Substitutions in a nanobody against 2-amino-4-hydroxy-6-hydroxymethyldihydropteridine diphosphokinase

Target, a folate pathway enzyme from Pseudomonadota: MKMISVYIGIGSNIDKRKNIQGSLNDLKSSFSEIKISPIYQSKPIGMIGDDFYNLVVKIKTSLGIEDLELKLREIEYRFGRKRNQPPHTSRTLDIDLLLFGDIISSEHNIPRDDITNYSFVLKPLCDIEPDLIHPVIGEKISTLWEKFDISTQPIKSIEADTFQNI

Starting nanobody: QVQLQESGGGLVQPGGSLRLSCAASGSISKMRELGWYRQPPGKQREWVATIDRYDDLYYADSVKGRFAISRDNAKNTVYLQMNDLKPEDTAVYYCNAIRGRRGSWGQGTQVTVSS

Modelled complex:
Amino acid sequence: MKMISVYIGIGSNIDKRKNIQGSLNDLKSSFSEIKISPIYQSKPIGMIGDDFYNLVVKIKTSLGIEDLELKLREIEYRFGRKRNQPPHTSRTLDIDLLLFGDIISSEHNIPRDDITNYSFVLKPLCDIEPDLIHPVIGEKISTLWEKFDISTQPIKSIEADTFQNI
Amino acid sequence: QVQLQESGGGLVQPGGSLRLSCAASGSISKMRELGWYRQPPGKQREWVATIDRYDDLYYADSVKGRFAISRDNAKNTVYLQMNDLKPEDTAVYYCNAIRGRRGSWGQGTQVTVSS
Repeated sequence: MKMISVYIGIGSNIDKRKNIQGSLNDLKSSFSEIKISPIYQSKPIGMIGDDFYNLVVKIKTSLGIEDLELKLREIEYRFGRKRNQPPHTSRTLDIDLLLFGDIISSEHNIPRDDITNYSFVLKPLCDIEPDLIHPVIGEKISTLWEKFDISTQPIKSIEADTFQNI
Repeated sequence: QVQLQESGGGLVQPGGSLRLSCAASGSISKMRELGWYRQPPGKQREWVATIDRYDDLYYADSVKGRFAISRDNAKNTVYLQMNDLKPEDTAVYYCNAIRGRRGSWGQGTQVTVSS
């Protein structure tokens, strides 16, 4: 059974500690070889809501992309995303697929352009995989971080001791 | 980053219909959420309808069954079909697009429902 390394972005701005912790527990029970980045706090821009916590998680899986996306969507719905509720009252958990091995797919939006567009994705990815080569750009994640203009998207790390089993 | 421009507002009698359009300067296919809000005279902006990245549709209770949100990714346009309009639907209507931690707003289009 062939295992593929997959990178996932996680974010929350409502009940952030509870919802992020819950999603991490589900990922640990569902996938092997999980690696969790530091967690960062950032301000929303042009949105109503509290500051976000964001992190990146590496997992390994034998699932195909479509089955993985379905599973991630199920986790989102379990911890905050409600199909029958107004979306602006609940951004309790967002989970995005960032990378699925070396695969390039416009249909699935991978590599997700959030990696290069947002500090709250690029920095935590860099923390866990500085030497990873971006499949399209062909540069190390650490090099992409060195070039990123942080002044446009400030973030700060939060203390990991506020979360269990990290 | 994306610029949004609403159109299609106007004056309509009660029971009438209008279709609002929101043209985006860039791709809407990657937006986490696309939505419509409105600001009635002398009131705060309130949510009307949303289409999310899974194409799930959400409506405020006051508009369910009368309004329909849709999108055309090829034209980078979001629509709000408004049927059976009532005087309380009078407002400036705003288009909204959210990607990442950033939201974009249009400048608004006036809808007036009056006999």

The site combined the target's acidic E76, D94, D96 and D114 with aromatic F52, Y118 and F120 and loops around I45 and P87. All structures and binding outcomes here were computed rather than measured. Numbering is sequential along each chain, not by an antibody scheme. Substituted residues belong to the binder, and their contact partners to the target.

1. K30L replaced a CDR1 lysine that hydrogen-bonded to target N109 and formed a salt bridge with D113. The design ranked better and became the reference. Leucine kept only nonpolar contact with N109, suggesting that the charge was dispensable, though the contacts did not explain the gain.

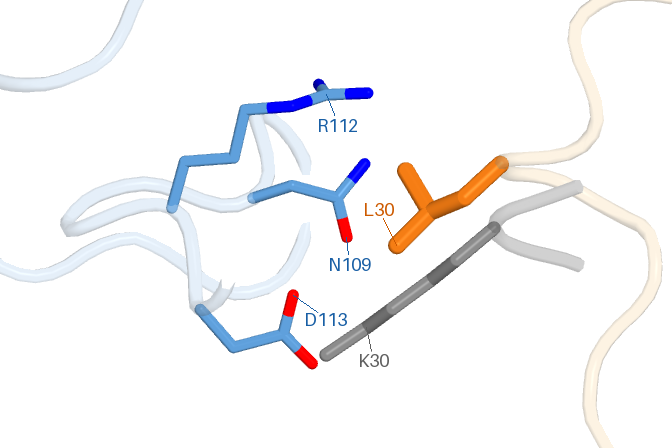
K30L beside target N109, R112 and D113, with the old side chain gray, the new one orange and target residues blue. These views use one predicted model apiece and draw its polar contacts as dashes; the text follows the consensus of the predictions, so the two can differ.

2. L30S+I98V shortened the leucine against target N109 and a CDR3 isoleucine against M47. The calculation disfavored the pair. No reliable binding pose emerged, so lost hydrophobic contact was only a possible cause.

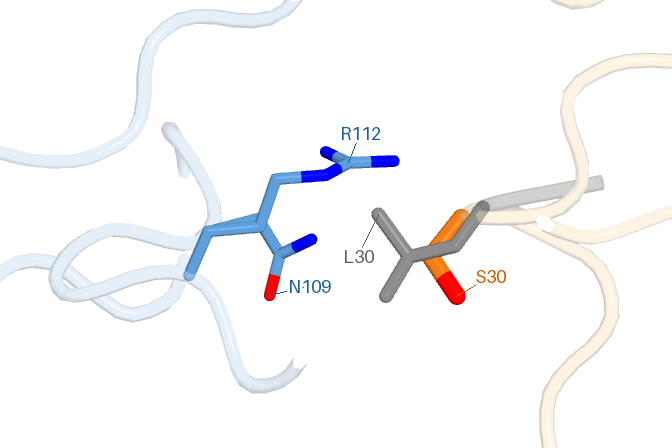
L30S near target N109 and R112.

3. R32V+Y58R changed a CDR1 arginine paired with target D94 and a CDR2 tyrosine lying against R83 and P87. This was a far poorer predicted binder. The complex could not be modelled with confidence, and neither substitution could be singled out.

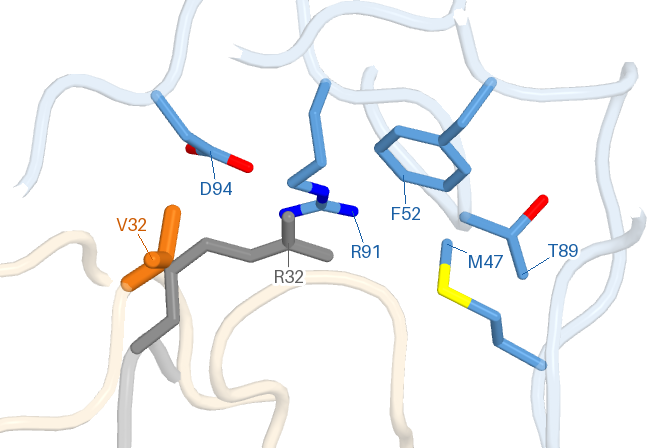
R32V with target T89, R91 and D94.

4. R101N altered a CDR3 arginine that hydrogen-bonded to target S42 and the K43 and I45 backbones, and touched P44, F52 and F120. It was predicted to be advantageous and was carried forward. Asparagine preserved those hydrogen bonds and both aromatic contacts, so a compact, neutral amide apparently sufficed.

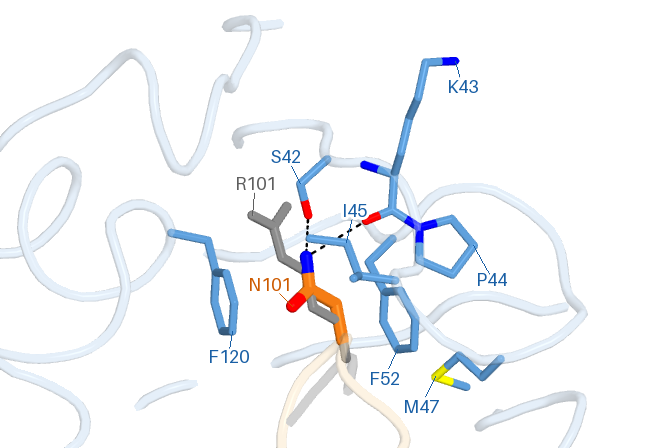
R101N among target S42, K43, I45, F52 and F120.

5. T50Y enlarged a CDR2 threonine resting on target P87. It ranked about the same and was not kept. Tyrosine also rested on P87, its ring finding no additional partner, while binder E33 lost contacts with that loop.

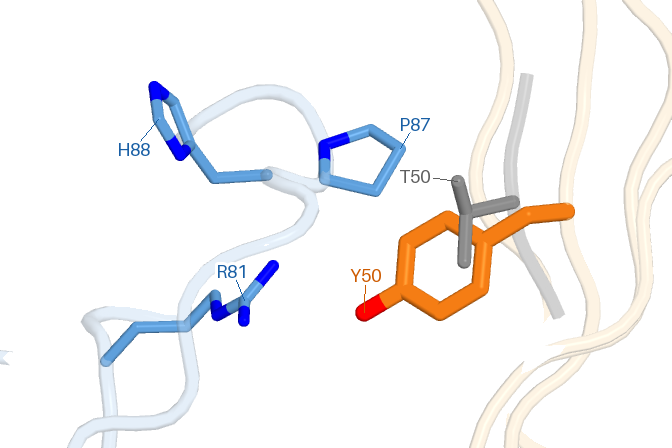
T50Y near target R81, P87 and H88.

6. T50S+R53L changed the same threonine and a CDR2 arginine that formed salt bridges with target E76 and D96 and bonded to the I95 backbone. The design ranked worse. Serine still touched P87 and leucine met R73, but the pose shifted: binder R99 left target D113 and D114 for the partners R53 had vacated. This suggested that the acidic patch favored a cation.

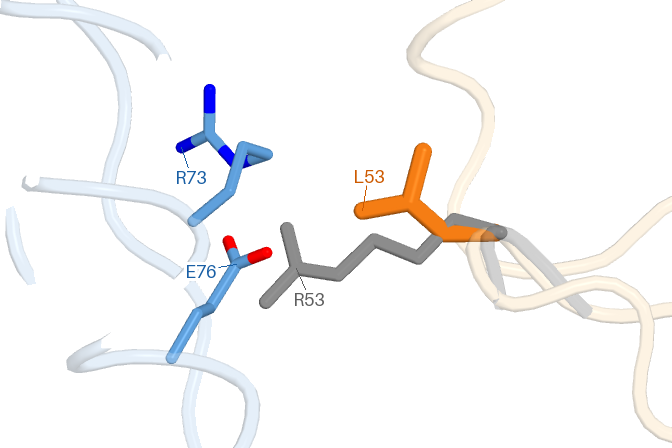
R53L near target R73 and E76, with the old binder laid onto the new pose.

7. I98T+G100W replaced two CDR3 residues, an isoleucine against target M47 and H88 and a glycine that only grazed M47, F52 and F120. The result was a better predicted binder and the new reference. Threonine made little contact, whereas tryptophan reached target G9, I10, G11, D94, D96, Y118 and F120 and hydrogen-bonded to D114. Filling this pocket with a broad ring bearing an NH donor probably drove the gain, although G100W was never tried alone.

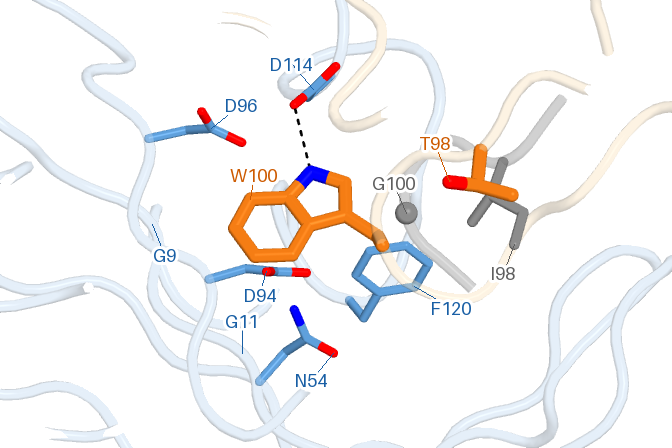
I98T+G100W with target G9, G11, D94, D96, D114 and F120.

8. Y58K+R102N exchanged a tyrosine now touching target N84 and a CDR3 arginine that lay along I45 and Y118 and hydrogen-bonded to Q153. The pair was predicted to be damaging. Lysine merely brushed Q85, and asparagine scarcely reached I45, M47 and Y118. Lost packing at either position could have been responsible.

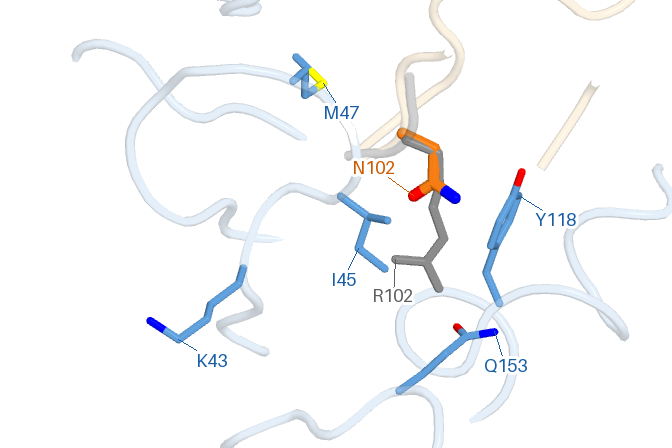
R102N near target I45, Y118 and Q153.

9. Y54A+R102G removed that same arginine side chain and a CDR2 ring that contacted target R73, E76 and Y77, with a hydrogen bond to E76. The design was expected to be a much weaker binder. Alanine held no lasting contact and glycine made only glancing ones. Stripping two separate patches at once probably explained the size of the drop.

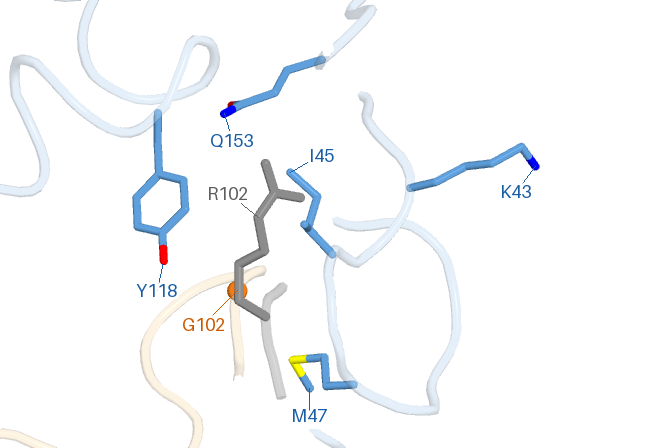
R102G near target I45, M47, Y118 and Q153.

10. G103S added a side chain to a CDR3 glycine whose backbone bonded to that of target I45. It was predicted to be tolerated, without displacing the reference. Serine kept the bond and touched G46 and M47, but binder N101 and R102 lost some contacts, perhaps cancelling any benefit.

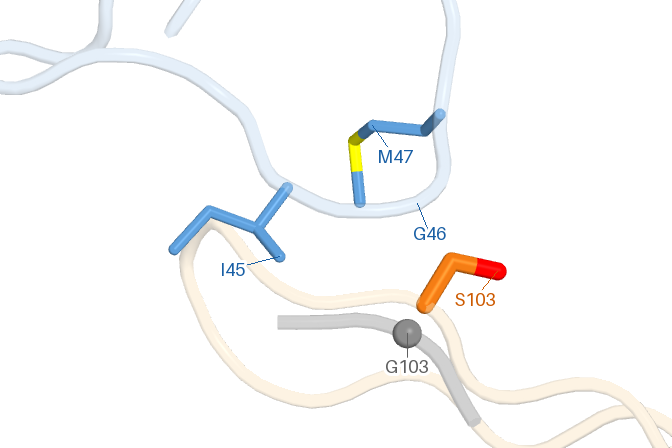
G103S beside target I45, G46 and M47.

11. T50S, now alone, trimmed the threonine on target P87. The ranking was essentially unchanged, and threonine stayed. Serine maintained the contact, implying that the methyl group mattered little and pointing to R53L as the likelier problem in trial 6.

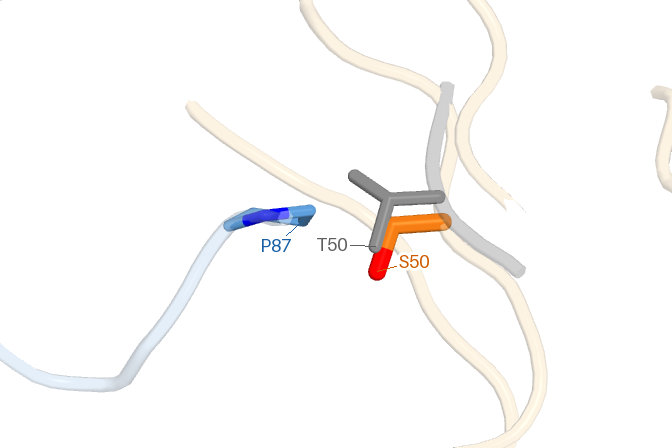
T50S beside target P87.

12. R53I replaced the arginine that paired with target D96 while sitting near the positively charged R112. It was disfavored by the calculation. Isoleucine found no stable partner. Like leucine earlier, it could not form a salt bridge, which apparently outweighed any relief from charge repulsion.

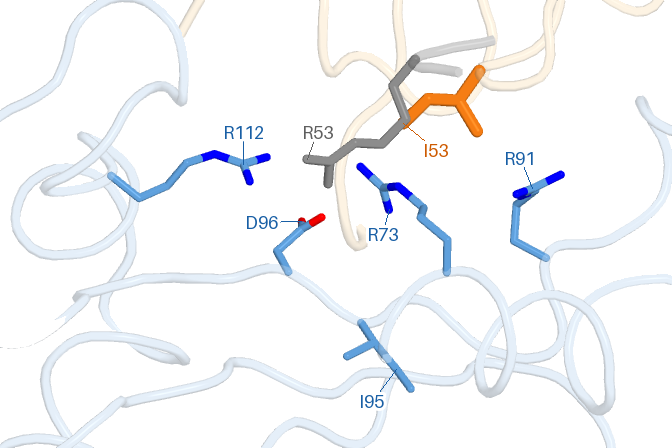
R53I with target R73, I95, D96 and R112.

13. R99V+N101V changed a CDR3 arginine bonded to target D113, D114 and Y118, and the asparagine bonded to S42, K43 and I45. This was a poorer predicted binder. The valines retained the packing, but of those bonds only the backbone link to I45 survived. Shape alone seemed insufficient at one or both positions.

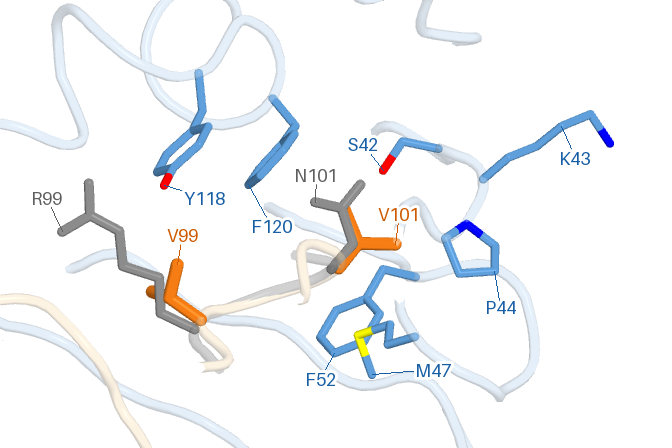
R99V+N101V with target S42, K43, F52, Y118 and F120.

14. R32Y+E33L replaced two charged CDR1 residues, an arginine paired with target E76, D94 and D96 and a glutamate paired with R81. The design ranked better and became the reference. Tyrosine lay against R91, D94 and D96 and hydrogen-bonded to D96, while leucine contacted T89 and R91. Close packing may have served better than salt bridges, which are costly to strip of water, though the two contributions were not separated.

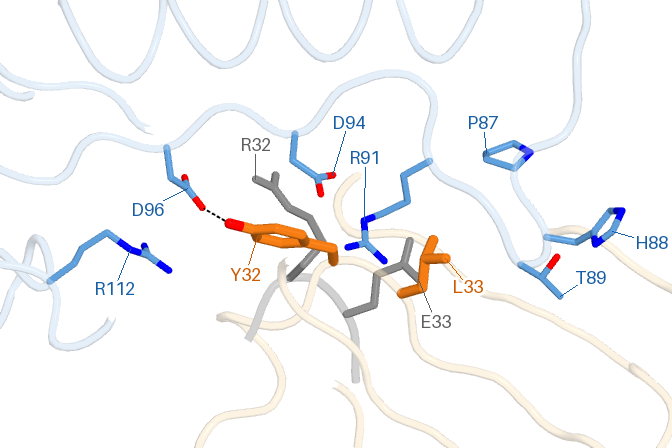
R32Y+E33L among target T89, R91, D94 and D96.

15. Y54F removed the hydroxyl from the tyrosine that hydrogen-bonded to target E76 and the R73 backbone. It ranked level with the reference and was not adopted. Phenylalanine lost both bonds but stayed against R73, E76 and Y77, suggesting that the ring did most of the work on this helix.

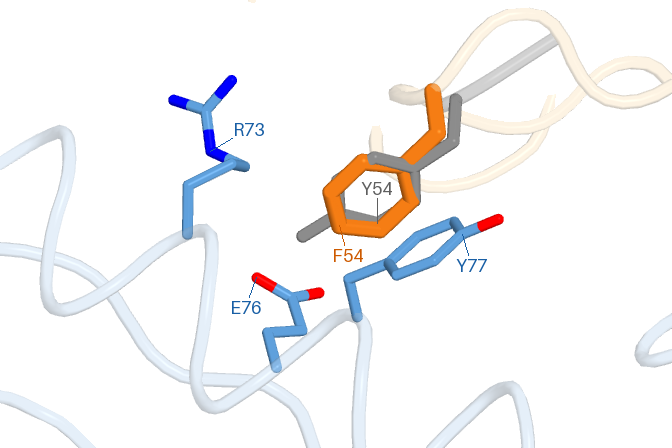
Y54F against target R73, E76 and Y77.

The best design came from trial 14 and carried K30L+R32Y+E33L+I98T+G100W+R101N. It ranked far better than the start, with a confidently predicted interface.

Final nanobody: QVQLQESGGGLVQPGGSLRLSCAASGSISLMYLLGWYRQPPGKQREWVATIDRYDDLYYADSVKGRFAISRDNAKNTVYLQMNDLKPEDTAVYYCNATRWNRGSWGQGTQVTVSS

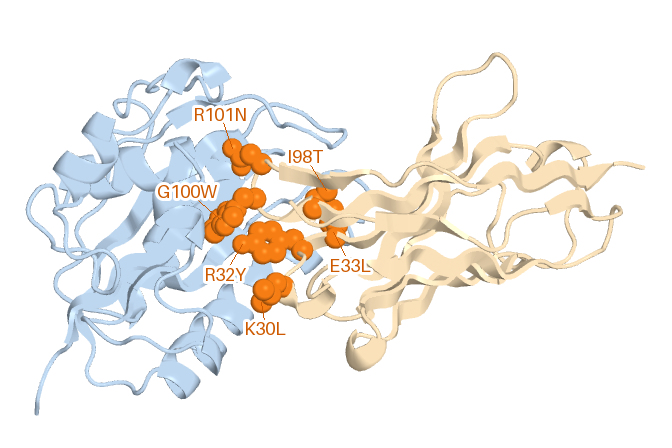
The final complex, with the target pale blue, the binder pale orange and side chains that differ from the start as orange spheres.

Against this target, the predictions favored a CDR3 with tryptophan at 100 to fill the pocket and a compact polar residue at 101 to bond with target S42. They also favored keeping R99 by target D114 and R102 along I45 and Y118. In CDR2, the preference was for arginine at 53 facing target E76 and D96, and an aromatic ring at 54. In CDR1, it was for leucine at 30 and for tyrosine and leucine together at 32 and 33. Binder position 50 accepted small or large side chains, and 103 accepted serine, without gain.

The calculations argued against aliphatic residues at 53. On evidence from paired substitutions only, they also argued against shrinking 54 or 102, placing valine at 32, 99 or 101, and putting a positive charge at 58.